The surface this binder covers lies mostly on helices of its target, a DUF3568 family protein from Verrucomicrobiota. It takes in the exposed ring of Phe60, a stretch from Glu115 to Arg125 that mixes charged and greasy side chains, and part of the hydrophobic N-terminal helix.

The target sequence: MKKLLAVIAVALGATLASGCYKNQEGRYKPGVPFSKDTIEGRYERPVDQVYEAAKATLVFNGALTGDNATAKVLTGNVNGRQLWVRVDEVEPRITRLQVQARRKGGRGDVDLAAEINTQIALRLR

The starting binder, a helical minibinder of 87 residues: SEEEEEEEVKEQILAFAHKNVTAFEAKVVKELNAGISEKTRKELRKEGKSIYATIMAVAKANDKALNIEDKEFKRYMERAKMAIEVL

Co-folded model of the target and the binder:
């Protein structure tokens, strides 16, 4: 059992090494710390569509804790990490998604943020 | 103890599922963003089905440690399915 698991894990191992994050210049906004360790995605999709995909992703992970539909900000708790998600239009027809995750000690968890961003991207296909 | 060993095996299977599903999801998004060819799409679909089948086989071979109805396990299996279905 353990030997089989180890062999399979090695054979199927892959990494999320696609650049630690796609971060625009850090920008302060009230209530959401979107500076360092933020994963950013850009989508040629309406803001509301991206926002609903992000919400569905947090709900799927069992974790939606806050939903500010006016500001397009979502909060959640996934695997003991606090998630912040923001969605806004940055250019005509271009929606920006920003995802940040923090561990209980306050350090960023870029891998989880990337994981959540990927799940959102898949829902937008 | 047997209970401690079973919990360790469960954790290893869930970690295996997490690692492989997460990597596959990222690969699918990367290839779709790059403009996926039909050949690559078919190859990825086959890869995803293989990952799904492998994780399920490992779980079934260890059914004393991990019940396939486990919520976390089912979430990983559903994530893999969703990534395959996008292709």
């Amino acid at each position: 059992m353990k030997k089989l698991l180890a062999v399979i894990a090695v054979a199927l191992g892959a990494t999320l090494a696609s650049g630690c994050y796609k971060n625009q210049e850090g920008r302060y906004k009230p209530g959401v710390p979107f500076s360092k360790d933020t994963i950013e995605g850009r989508y040629e999709r309406p803001v509301d569509q991206v926002y609903e995909a992000a919400k569905a992703t947090l709900v799927f992970n069992g974790a939606l804790t806050g939903d500010n539909a006016t500001a397009k900000v979502l909060t959640g708790n996934v695997n003991g990490r606090q998630l912040w998600v923001r969605v806004d239009e940055v250019e005509p027809r271009i929606t920006r998604l920003q995802v940040q995750a923090r561990r209980k000690g306050g350090r960023g968890d870029v891998d989880l943020a990337a994981e959540i961003n990927t799940q959102i991207a898949l829902r937008l296909r | 103890s047997e209970e401690e060993e079973e919990e360790e095996v469960k954790e290893q299977i869930l970690a295996f599922a997490h690692k492989n599903v997460t990597a596959f999801e990222a690969k699918v998004v990367k290839e779709l963003n790059a403009g996926i060819s039909e050949k690559t799409r078919k190859e990825l679909r086959k890869e995803g089905k293989s990952i799904y089948a492998t994780i399920m086989a490992v779980a079934k071979a260890n059914d004393k440690a991990l019940n396939i109805e486990d919520k976390e396990f089912k979430r990983y299996m559903e994530r893999a399915k969703m990534a395959i279905e996008v292709l």

Every structure and effect here comes from a computer model, and none is measured. Each candidate is compared with the baseline, the best design so far. Mutations are always in the binder, and target residues are identified as the target's.

We begin with Lys19 to Arg and Arg79 to Ala. Lys19 has no steady partner, while Arg79 lies against the target's Phe60 and Gln119 and forms a salt bridge with its Glu115. What is your verdict on predicted binding: a help, a hindrance, or neither? A large hindrance. The model finds no convincing placement for the binder. Alanine has neither arginine's reach nor its charge, making position 79 the likelier cause, though the two mutations come together.

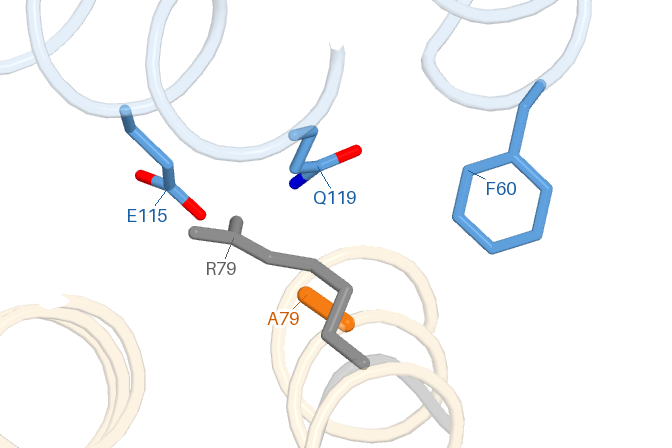
Arg79 to Ala beside the target's Phe60, Glu115 and Gln119, with the old side chain gray, the new one orange and target residues blue. Throughout, dashed lines are the polar contacts of just the one model drawn; the text goes by what most predictions agree on, which may be fewer bonds.

Now take Glu25 to Asn with Asn33 to Tyr. Glu25 rests on the target's Leu122, and Asn33 has no regular contact. Does the pair help or harm predicted binding? It harms it badly, and the binding arrangement becomes uncertain. Asparagine may be too short to cover the leucine, or tyrosine may be hard to accommodate.

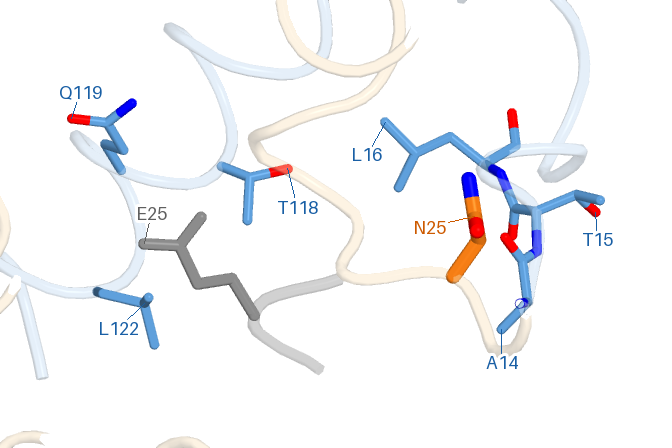
Glu25 to Asn, laid onto the earlier pose, near the target's Thr118, Gln119 and Leu122.

The next candidate changes Val29 to Tyr and Leu32 to Tyr. Val29 fits against the target's Ala121 and Leu122, while Leu32 makes no lasting contact. True or false: it is predicted to outperform the baseline? False, it falls far short, with no reliable pose. A spot that suits a compact valine may lack room for an aromatic ring, although either tyrosine could be responsible.

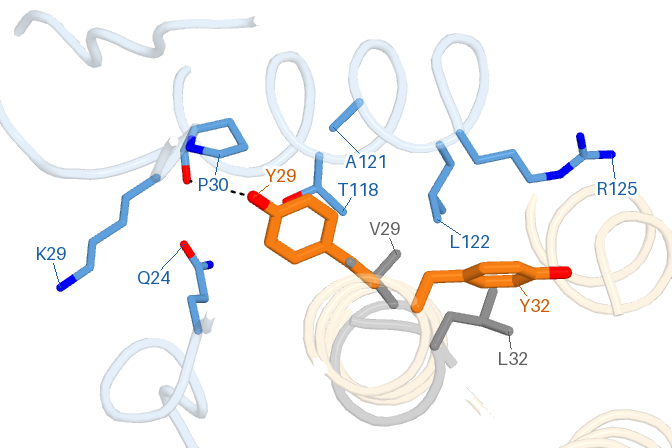
Val29 to Tyr and Leu32 to Tyr near the target's Ala121, Leu122 and Arg125.

Asp63 sits in a binder loop with no steady hold on the target. If we swap in Asp63 to Glu, is the binder expected to hold on any differently? Not really. The pose shifts, but glutamate finds no partner either, and keeping the same charge away from the interface presumably changes little.

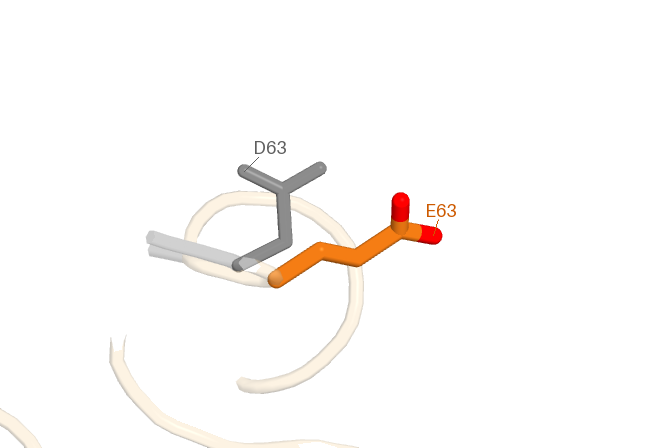
Asp63 to Glu, with no target residue close enough to draw.

Consider Val9 to Ile, Arg75 to Ile and Val86 to Ile. Val9 has no consistent contact, Arg75 leans on the target's Phe60, and Val86 meets the target's Arg125. Would you expect a help, a hindrance, or neither? The prediction is a severe hindrance, with no trustworthy complex. A short, branched isoleucine may replace arginine poorly beside the ring, but we cannot separate that from the other mutations.

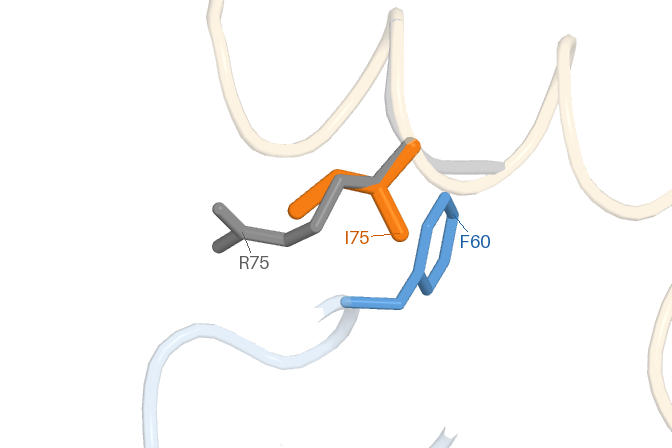
Arg75 to Ile, laid onto the earlier pose, beside the target's Phe60.

Asn20, in the binder's first helix, touches the target's Leu12. Does Asn20 to His help or harm modelled binding? Neither, really. The binder shifts and histidine does not keep the contact, which suggests that this meeting of a polar side chain with a leucine contributes little.

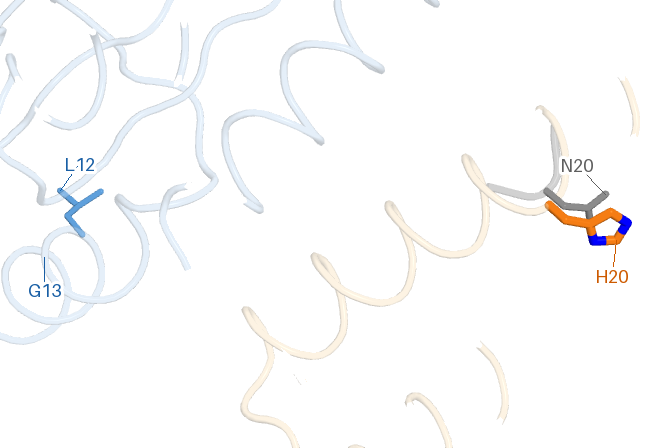
Asn20 to His near the target's Leu12 and Gly13.

Suppose Asn20 to His comes with Ala26 to Leu and Glu78 to Arg. Asn20 again starts on the target's Leu12, Ala26 grazes its Thr118, and Glu78 lies against its Phe60. True or false: this candidate beats the baseline in predicted binding? False, it underperforms. In a shifted pose, His20 has no steady partner, Leu26 still only grazes the threonine, and Arg78 stays on the ring. Since His20 alone is tolerated, suspicion falls on the other mutations, perhaps the charge reversal near Arg75 and Arg79, but the contacts do not settle it.

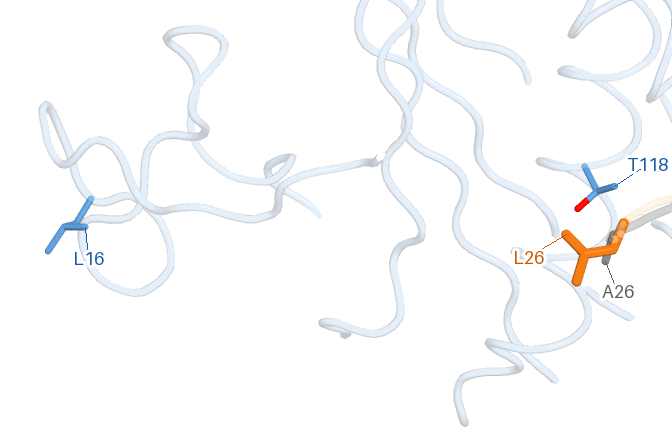
Ala26 to Leu near the target's Leu16 and Thr118.

Asn33 has no steady contact, and Arg79 spans the target's Phe60, Glu115 and Gln119. With Asn33 to His and Arg79 to Gln, does the predicted hold change? Yes, the binder loses much of its hold, and the model cannot place it with confidence. Glutamine can form hydrogen bonds but no salt bridge, a plausible cause, although His33 may contribute.

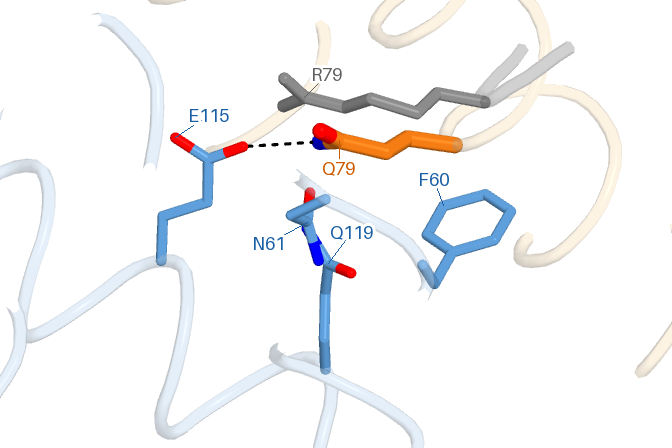
Arg79 to Gln among the target's Phe60, Asn61, Glu115 and Gln119.

Here are Thr54 to Val, Arg75 to Gly and Arg79 to Tyr. Thr54, in the second helix, touches the target's Leu12, and both arginines meet its Phe60, with Arg79 also reaching its Glu115 and Gln119. Your verdict on predicted binding? A major hindrance, leaving no dependable pose. Glycine removes a side chain and tends to loosen helices, while tyrosine offers the glutamate no positive charge. Either could matter, and the valine's share is unknown.

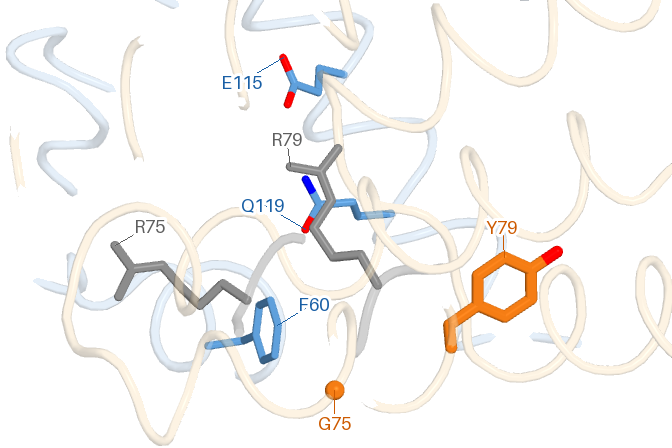
Arg79 to Tyr and Arg75 to Gly, laid onto the earlier pose, with the target's Phe60, Glu115 and Gln119.

Try Glu8 to Gln, Glu25 to Gln and Leu32 to Ile. Glu8 forms a salt bridge with the target's Lys2, Glu25 covers its Leu122, and Leu32 has no regular partner. Is this expected to help or harm binding? Neither, really. As the pose shifts, the salt bridge disappears, Gln25 stays on the leucine, and Ile32 reaches the target's Arg125. Gains and losses may cancel, but position 25 appears to need no charge, and its length may matter more.

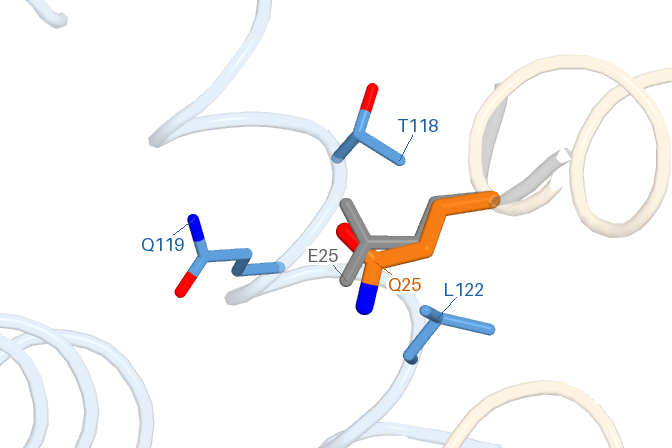
Glu25 to Gln beside the target's Thr118, Gln119 and Leu122.

Another candidate combines Glu8 to Leu with Arg79 to His, altering the residues that pair with the target's Lys2 and Glu115, respectively. True or false: it is computed to outperform the baseline? False, it does far worse, and no clear pose emerges. We have just seen the Lys2 bridge lost without overall cost, so the likelier cause is histidine, shorter than arginine and mostly uncharged.

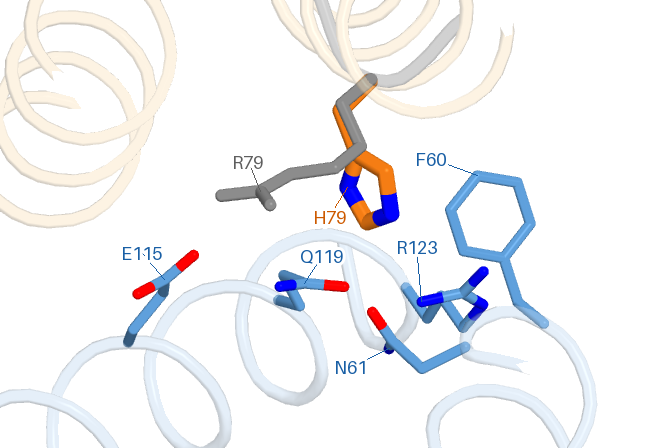
Arg79 to His, laid onto the earlier pose, near the target's Phe60, Glu115 and Gln119.

His18 makes a hydrogen bond to the target's Glu115. If we swap in His18 to Lys, does the modelled grip change? Yes, it weakens. The pose moves and lysine merely brushes the glutamate. Opposite charges look attractive, but the rigid histidine ring probably positions a hydrogen bond donor better than a flexible lysine does.

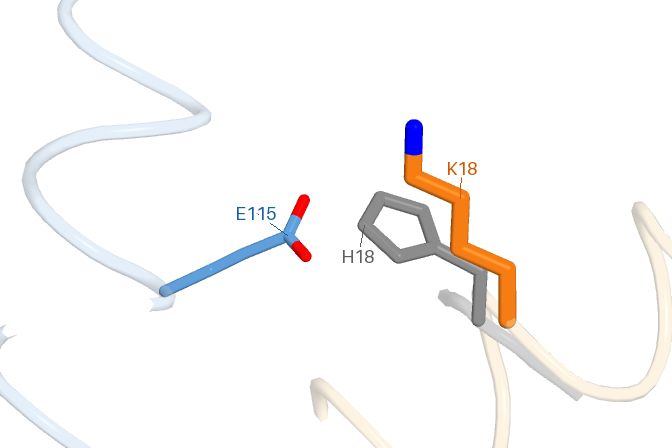
His18 to Lys beside the target's Glu115.

Return to Arg75, which leans on the target's Phe60. Is Arg75 to Lys a help, a hindrance, or neither for predicted binding? Neither, really. With some repositioning, lysine stays on the ring and adds a hydrogen bond to the backbone of the target's Asn61. Either long, positive side chain seems to serve, and the extra bond brings no evident gain.

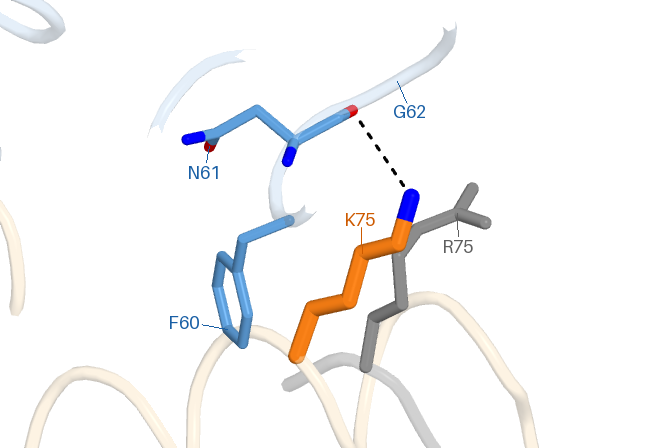
Arg75 to Lys near the target's Phe60, Asn61 and Gly62.

Now pair Arg75 to Lys with Thr22 to Val. The arginine starts against the target's Phe60 and the threonine against its Glu115. Does the pair help or harm computed binding? It makes little difference. Both contacts survive a shift in pose, though the bond to the target's Asn61 is absent. Valine has nearly threonine's shape, so position 22 probably contributes through fit more than through its hydroxyl.

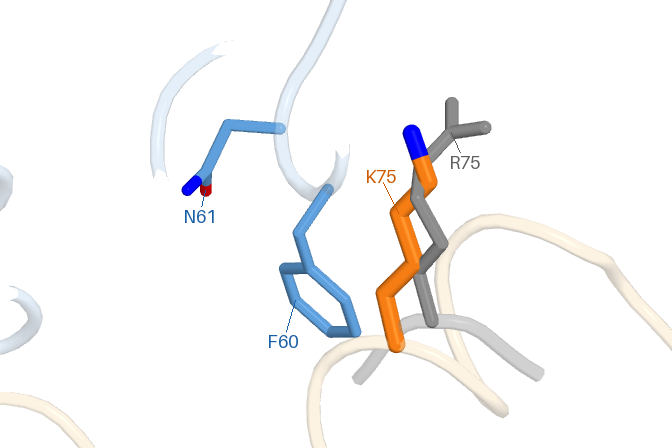
Arg75 to Lys beside the target's Phe60 and Asn61.

Ala26 only grazes the target's Thr118. True or false: Ala26 to Arg is predicted to outperform the baseline? True, and this candidate becomes the baseline. Arginine also only skims the threonine, so its contacts do not explain the gain. The pose does shift, and the benefit may be indirect.

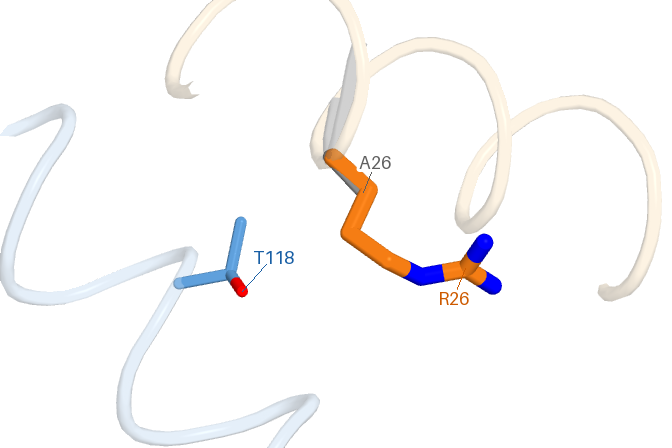
Ala26 to Arg near the target's Thr118, with the old binder laid onto the new pose.

With Arg26 in place, we make Phe16 to Ile and Met82 to Arg. Phe16, which began against the target's Ile8 and Leu12, now has no steady contact, and Met82 lightly touches the target's Arg123. Is the binder expected to hold on differently? Yes, it holds on better, and both mutations are carried forward. Ile16 brushes the target's Leu5 and Leu12, while Arg82 lies against its Arg123 despite their like charges. In the shifted pose, Asn20 and Thr54 regain the target's Leu12, and Val58 meets its Ile8. Arginines can stack, and the smaller isoleucine may let the helices settle, but neither mutation can be credited alone.

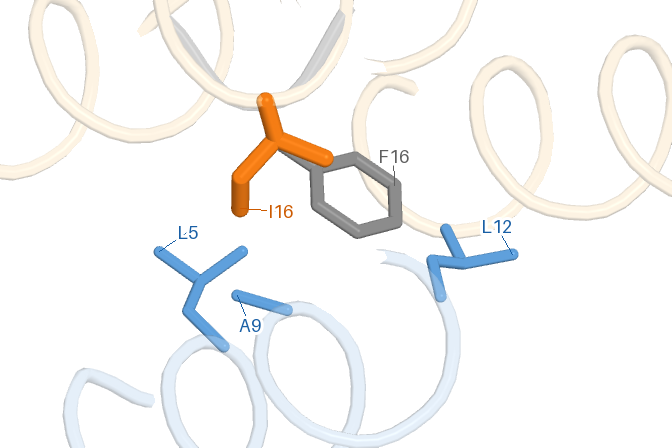
Phe16 to Ile near the target's Leu5, Ala9 and Leu12, with the old binder laid onto the new pose.

On this baseline, take Glu8 to Asp and Arg79 to Ser. Glu8 now has no steady partner, while Arg79 still meets the target's Phe60, Glu115 and Gln119. What is your verdict on predicted binding? A large hindrance. Asp8 finds no partner, and serine scarcely reaches the target's Phe60 and Gln119, with the salt bridge gone. The binder shifts, bringing Arg75 to the target's Asn61 and Asn79 but losing the contacts that Asn20, Thr54 and Val58 just gained. As with the other replacements at position 79, the missing arginine is the likeliest cause.

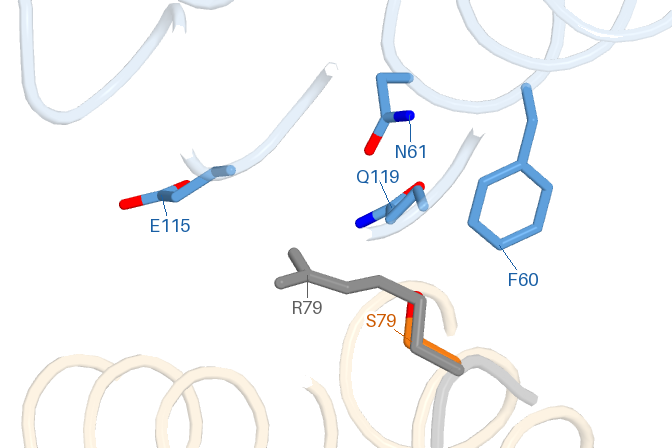
Arg79 to Ser among the target's Phe60, Asn61, Glu115 and Gln119.

Consider Glu2 to Val and Ile13 to Val in the first helix, with Glu43 to Ala in the second. None of the old residues has a steady target contact. Do they help or harm predicted binding? They help, and all three are kept. The new residues have no steady contacts either, so the interface offers no explanation, though an effect on the binder's own fold is possible.

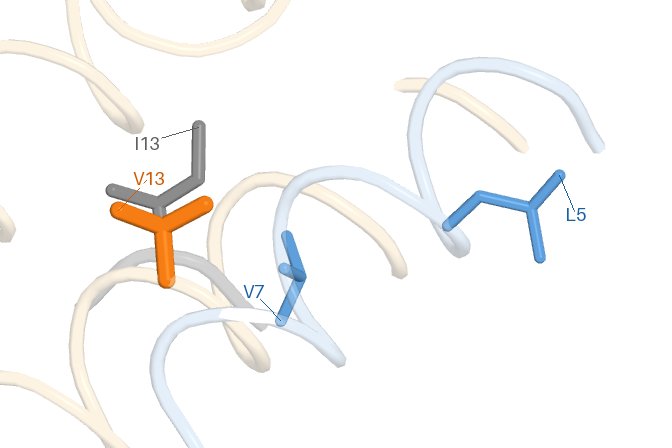
Ile13 to Val near the target's Leu5 and Val7.

That candidate is the best overall, with a confidently modelled interface and predicted binding far better than at the start. It carries Glu2 to Val, Ile13 to Val, Phe16 to Ile, Ala26 to Arg, Glu43 to Ala and Met82 to Arg.

Its sequence: SVEEEEEEVKEQVLAIAHKNVTAFERKVVKELNAGISEKTRKALRKEGKSIYATIMAVAKANDKALNIEDKEFKRYMERAKRAIEVL

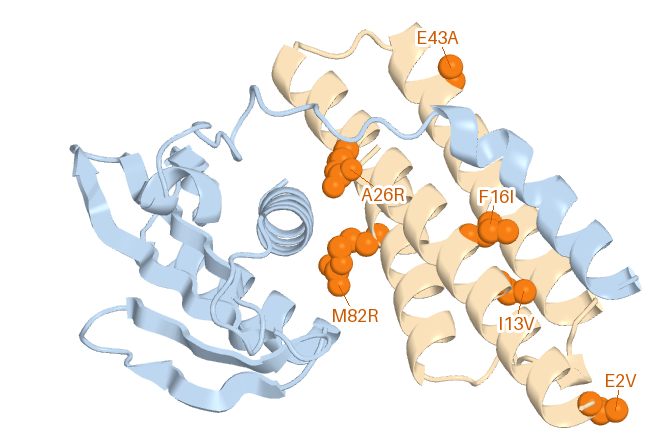
The final complex, with the target pale blue, the binder pale orange and side chains that differ from the start as orange spheres.

So what does this target want? The predictions favor a binder whose first and third helices cover the target's Phe60 and its stretch from Glu115 to Arg125. Above all they favor Arg79, long enough to lie across the target's Phe60 and Gln119 and charged to pair with its Glu115. Every candidate that replaces it does far worse, though each has another mutation too. That glutamate also takes a hydrogen bond from His18, preferred over lysine, and accepts threonine or valine at position 22.

Beside the target's Phe60, the predictions favor keeping Glu78 and a long, positive side chain at 75. Over its Leu122, they favor glutamate or glutamine at 25 and a compact valine at 29. Leu32 and Val86 meet the target's Arg125, Asn33 its Gln24, and Arg82 its Arg123, while Arg26 helps for reasons that remain unclear. Contacts with the target's N-terminal helix come and go, and seem less important. The changes to avoid, with the caution that they come in combinations, are shortening or neutralizing the arginines at 75 and 79, shortening position 25, and putting bulky rings at 29 and 32.